# Side-chain edits in a minibinder against an Algimonas DUF952 protein

The starting design is a 91-residue minibinder that lays its fourth strand along the N-terminal strand of its target, a DUF952 domain-containing protein from Algimonas. All structures and outcomes here are computational predictions, untested by experiment.

Target sequence: MSEITPTATTVYKILTPDEWDKVCGEGETRGSPLDRADGFIHFSTPAQLSDTLSKHFTGAGPLVLAEIPLSQLSEQDVRWEAARQGDLFPHLYGILRRDSISQHWPLHADDRGVYVLPETMSQT

Starting design: QINLKKIVKKNFGVDYKEVFKKIKEEYEKGEFKSQFRVSDNVIVAAAINPEKEKSPLPLALIPRKKGKGAVYQQFRLTGTKEEIFEFLENQ

Modelled complex:
């Protein structure tokens, strides 16, 4: 009937290395090709990351995980919207600035093809 | 099992009855939106699919003001519309 996640203060963006390089070089991003086609940047909560990685990034090679404190985003630009199966995902209708990213890490898949999340992610 | 009344007050500083009232009002309008203001400081995001016999109602409580206390918390309630609202009303 009911499930609850821990409280959290951050949302996350998964980027390819090329996308990360552009964010650093240009100071901002309008998102991946998918984000731009959808009209908003897709974020994940901490609890959503493993599922997002397994469903959408299997076999993608090295990635970058970017951490964004919710406090760094304009409340009017962030909408929590249902995706398949009705779960709410944070969507940014706007530009993600490099200055809004508090931490970042390389992500590499282990021997089983599963990405290992960093232990230094902000947890509540 | 989940004590939404306690969680909502403790983590977000609003009366749970205000949250429930707003969820019910938005649903009954027939124009249910995924996100609505409950108080000056709190937004609820919620999604109900009224056309499904059983559907999840994901909830997120999100502070509106920026700052170090800007926390969010998600809940997922699953059941018929009637079961979910009965649960919410009886908190």

Binder Gln74 and Arg76 form backbone hydrogen bonds with target Thr5 and Glu3. Just before this strand, binder Tyr72 nestles among target Ala8, Thr9, Val11, Thr45, Leu70 and Trp80, while the binder's third strand crosses target Trp80 and Leu88. Each step edits the template, meaning the best design so far, and is compared with it.

## The binder's sheet and adjoining loops

Step 1 combines Ala60Arg and Leu77Ile. Binder Ala60, in the third strand, grazes target Trp80 and Leu88, and Leu77, in the fourth, rests on target Ser2. Computed binding goes down sharply, and no reliable complex emerges. Arginine may be too large for this nonpolar site, or the branched isoleucine may disturb the paired strand.

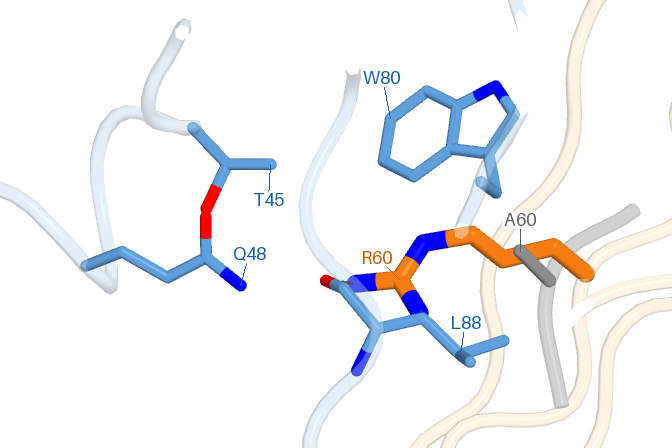
Ala60Arg, with the old side chain gray, the new one orange, and target Thr45, Gln48, Trp80 and Leu88 blue. Each close-up shows one of several predicted models, with close polar atoms joined by dashes; only those that persist from model to model count as bonds in the text.

Step 2, Lys66Ser, shortens a loop residue that leans on target Ser71. Predicted binding is essentially unchanged, and the template stays. Serine only brushes Ser71, suggesting that the lysine's contact adds little here.

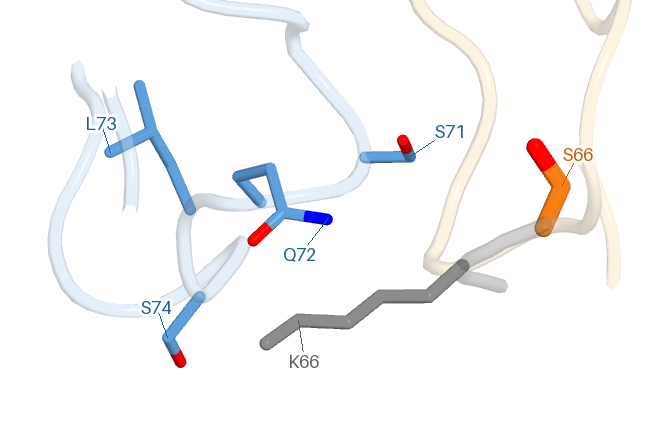
Lys66Ser beside target Ser71, Gln72, Leu73 and Ser74.

Step 3 makes Pro58Asp and Ile62Glu in the third strand. The proline lies against target Gly86, Asp87 and Leu88, and the isoleucine against target Trp80. The pair is predicted to be strongly deleterious, leaving the binder's placement uncertain. Repulsion from Asp87 and the cost of burying a carboxylate against tryptophan are both plausible causes.

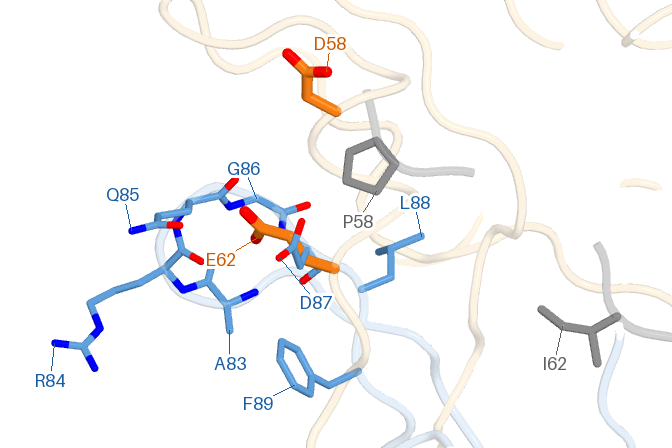
Pro58Asp and Ile62Glu, overlaid on the earlier design's pose, with target residues Ala83 to Phe89.

Step 4 is Arg76Leu. Besides pairing with and packing against target Glu3, the arginine forms a salt bridge with target Asp87. Predicted affinity is far lower, with no dependable docking arrangement. Leucine cannot complement these acidic neighbors, which probably accounts for the loss.

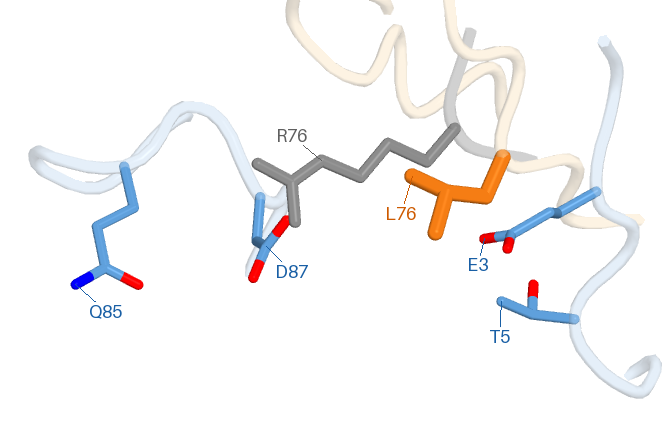
Arg76Leu among target Glu3, Thr5, Gln85 and Asp87.

Step 5, Val71Gly, removes a loop side chain that sits against target Thr9. The variant is predicted to bind more tightly and becomes the template. Glycine only skims target Thr7, Ala8 and Thr9, so the benefit may come from backbone freedom next to binder Tyr72.

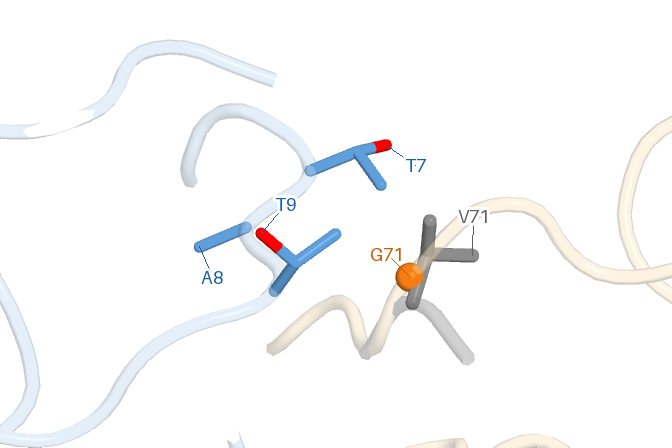
Val71Gly next to target Thr7, Ala8 and Thr9.

## The target's N-terminal strand

Step 6 joins Ile2Glu with Leu77Ile. Binder Ile2, in a loop, touches target Ser2 and Ile4, and binder Leu77 also meets Ser2. Predicted binding is greatly reduced, and the binder cannot be placed with confidence. A charge beside the nonpolar Ile4 could be costly, but Leu77Ile, shared with step 1, may also be responsible.

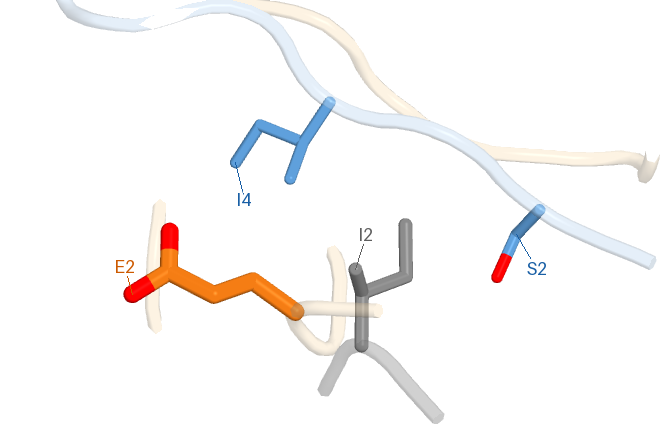
Ile2Glu, overlaid on the earlier design's pose, near target Ser2 and Ile4.

Step 7, Gln73Leu, replaces a fourth-strand glutamine that contacts target Ile4 and hydrogen-bonds to the backbone of target Thr5. Computed binding goes down steeply. Leucine touches target Ile4 and Thr7, and binder Phe87 reaches Ile4, but the hydrogen bond disappears. Binder Ile2 also leaves target Ser2, and binder Ile43 and Arg64 stop packing against target Glu75. The glutamine's bond may therefore help orient the whole binder.

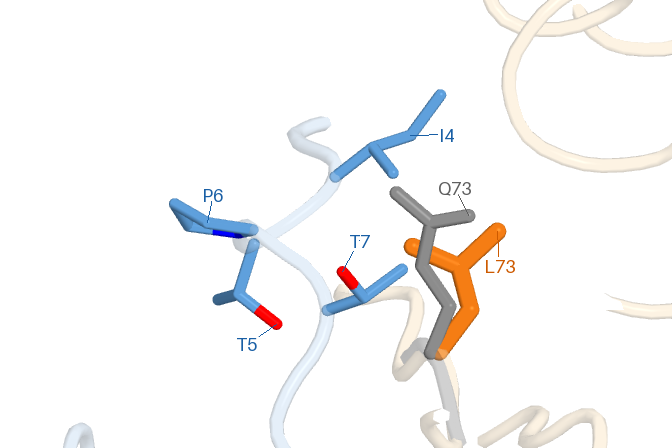
Gln73Leu alongside target Ile4, Thr5, Pro6 and Thr7.

## The target segment from Glu81 to Leu88

Step 8 pairs Ser34Ala, at a first-strand position without a lasting target contact, with Pro58Val, where proline now rests on target Asp87 and Leu88. The variant is predicted to bind more weakly. Valine keeps both neighbors and alanine gains none, so the contacts do not explain the decline.

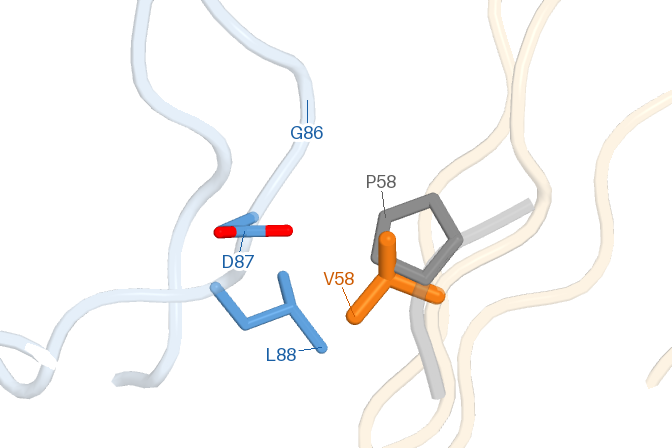
Pro58Val against target Gly86, Asp87 and Leu88.

Step 9, Lys33Glu, reverses the charge of a first-strand residue that has no regular partner on the target. Predicted binding is improved, and the edit is carried forward. Glutamate lies against target Glu81 and hydrogen-bonds to the backbone of target Ala82. These gains apparently outweigh repulsion between the two glutamates.

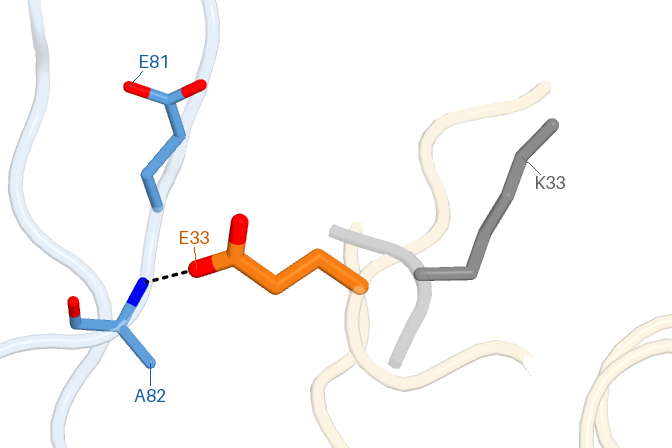
Lys33Glu with target Glu81 and Ala82.

## The binder loop from Arg64 to Tyr72

Step 10 introduces Gly71Ile and Tyr72Phe. The glycine lightly touches target Thr7 to Thr9, while the tyrosine fills its pocket and hydrogen-bonds to the backbone of target Thr10. Predicted affinity is much lower, and no convincing complex forms. A branched residue at position 71 may constrain the loop, consistent with step 5, though the lost hydroxyl could also contribute.

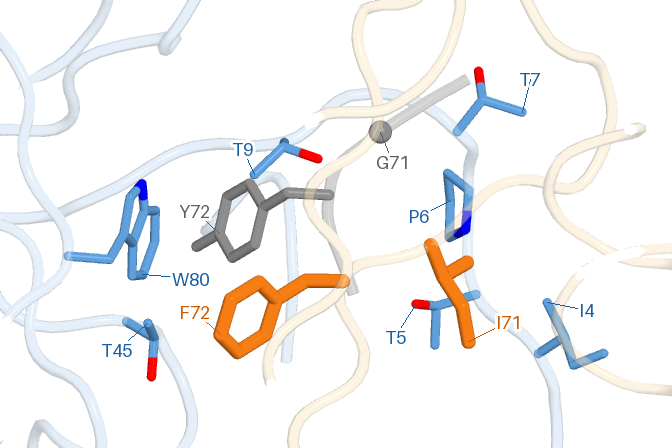
Gly71Ile and Tyr72Phe with target Ile4 to Thr7, Thr9, Thr45 and Trp80.

Step 11 applies Lys66Ser to the current template, in which the lysine makes no persistent target contact. The edit is predicted to be deleterious. Serine makes none either, so direct contacts offer no explanation. The contrast with step 2 suggests a dependence on the surrounding sequence.

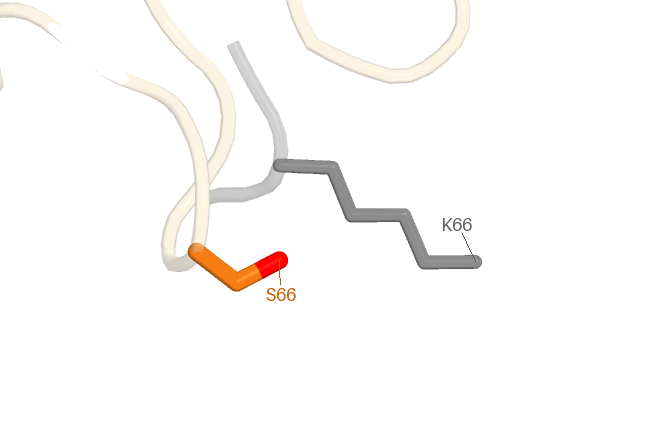
Lys66Ser, with the old binder overlaid on the new pose and no target residue near enough to draw.

Step 12, Arg64Phe, replaces an arginine that lies along target Glu75 and forms a salt bridge with it. Computed binding goes down. Phenylalanine still touches Glu75, but without the charge pairing, which is the likely cost. Elsewhere, binder Arg76 gains a salt bridge with target Glu3, and binder Ala60 loses its packing against target Trp80.

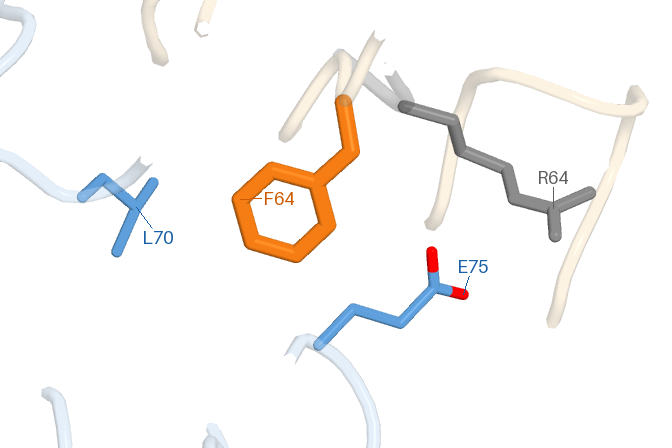
Arg64Phe near target Leu70 and Glu75.

## Around target Trp80, Asp87 and Leu88

Step 13, Ala60Met, enlarges a side chain that rests on target Trp80 in the template. The variant is predicted to bind far more weakly, although methionine reaches both Trp80 and Leu88. Bulk here may wedge the surfaces apart, which would also fit the arginine result in step 1.

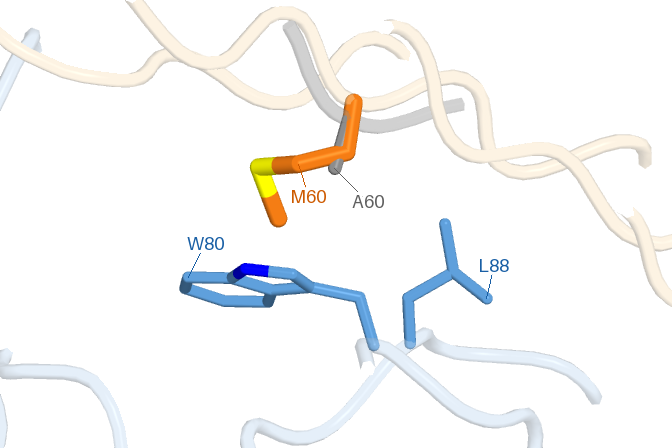
Ala60Met facing target Trp80 and Leu88.

Step 14 is Arg76Glu. The arginine contacts target Glu3, bridges to target Asp87 and, in this template, hydrogen-bonds to the backbone of target Gln85. Predicted binding is severely reduced. Glutamate preserves the backbone pairing with Glu3, but loses the other interactions and brings a negative charge close to Asp87. Together with step 4, this implies that the site depends on the arginine side chain as well as on strand pairing.

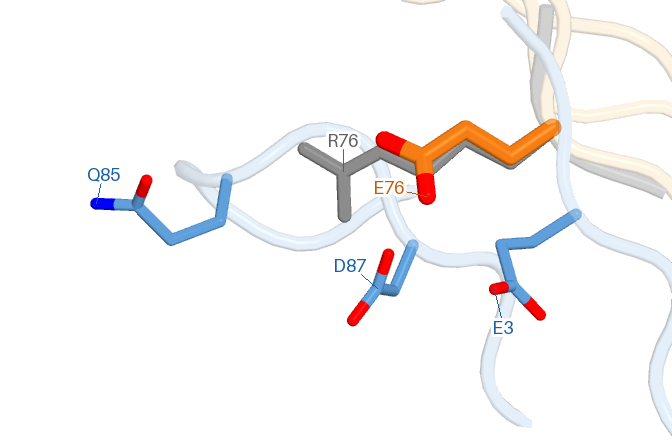
Arg76Glu with target Glu3, Gln85 and Asp87.

Step 15 combines Ala46Met and Lys66Ser. Binder Ala46, in the second strand, just reaches target Leu88, and Lys66 has no stable target partner. Computed binding goes up, and both edits enter the template. Because Lys66Ser alone is unfavorable on the same template in step 11, the gain points to Ala46Met. Its basis is unclear, since methionine still only grazes Leu88 and serine gains no contact.

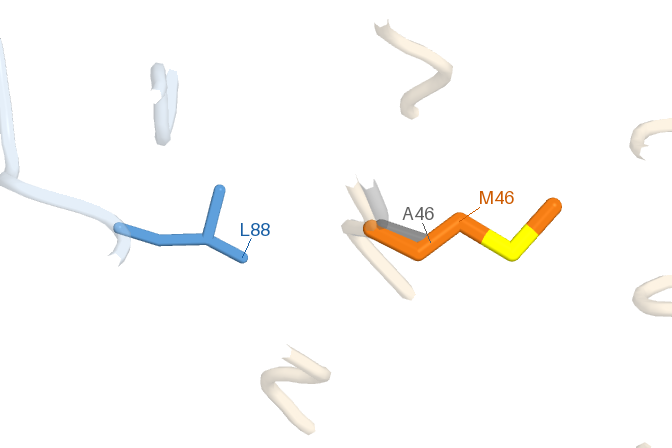
Ala46Met beside target Leu88.

Step 16 makes Ile62Val and Tyr72Phe. The isoleucine sits on target Trp80, and the tyrosine occupies its pocket, bonded to the backbone of target Thr10. The pair is predicted to be about neutral, so the template is retained. Valine still meets Trp80, and phenylalanine keeps the pocket contacts and the backbone bond to target Ala8. The Thr10 hydrogen bond is lost, as is the packing of binder Arg76 against target Glu3. The ring thus seems more important than its hydroxyl, making Gly71Ile the likelier cause of the loss in step 10.

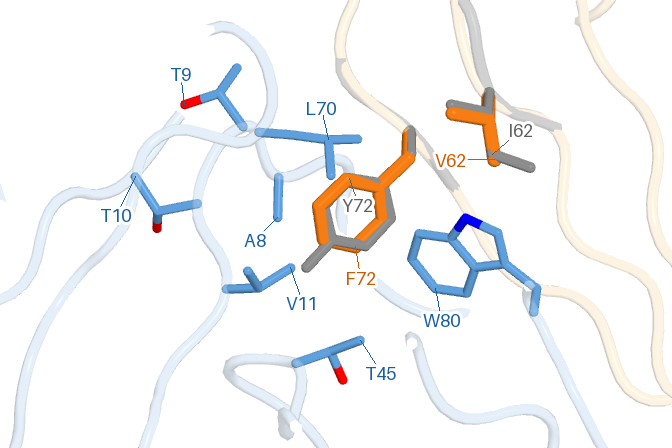
Ile62Val and Tyr72Phe with target Ala8 to Val11, Thr45, Leu70 and Trp80.

## The whole interface

The best design comes from step 15 and carries Lys33Glu, Ala46Met, Lys66Ser and Val71Gly. Its predicted affinity is far higher than that of the starting design, and its interface is modelled with confidence.

Final design: QINLKKIVKKNFGVDYKEVFKKIKEEYEKGEFESQFRVSDNVIVAMAINPEKEKSPLPLALIPRKSGKGAGYQQFRLTGTKEEIFEFLENQ

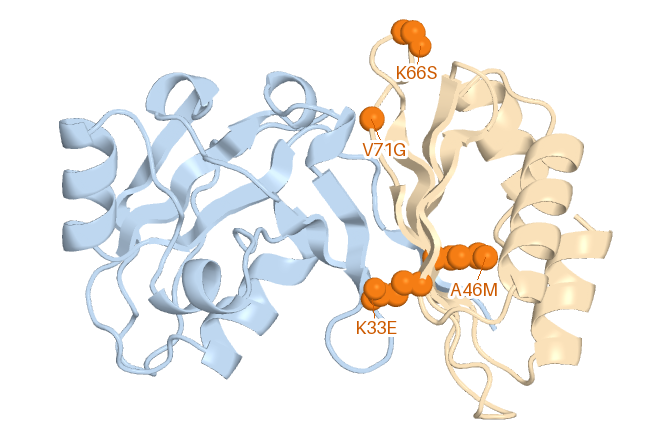
The final complex, with the target pale blue, the binder pale orange, and side chains that differ from the start as orange spheres.

The predictions favor a binder that pairs with the target's N-terminal strand and supports that pairing through side chains: a hydrogen-bonding glutamine at binder position 73 and an arginine at 76, facing target Asp87. They also favor arginine at 64, opposite target Glu75, and glutamate at 33, reaching the backbone of target Ala82.

Around target Trp80, the preferred designs have an aromatic ring at binder position 72, preceded by glycine, with isoleucine or valine at 62 and a small residue at 60. Methionine suits position 46, at least alongside Ser66. The predictions argue against bulk at 60, leucine at 73 and loss of positive charge at 64 or 76. Acidic residues at 2, 58 or 62 and isoleucine at 71 or 77 also look unfavorable, although that evidence comes only from paired edits.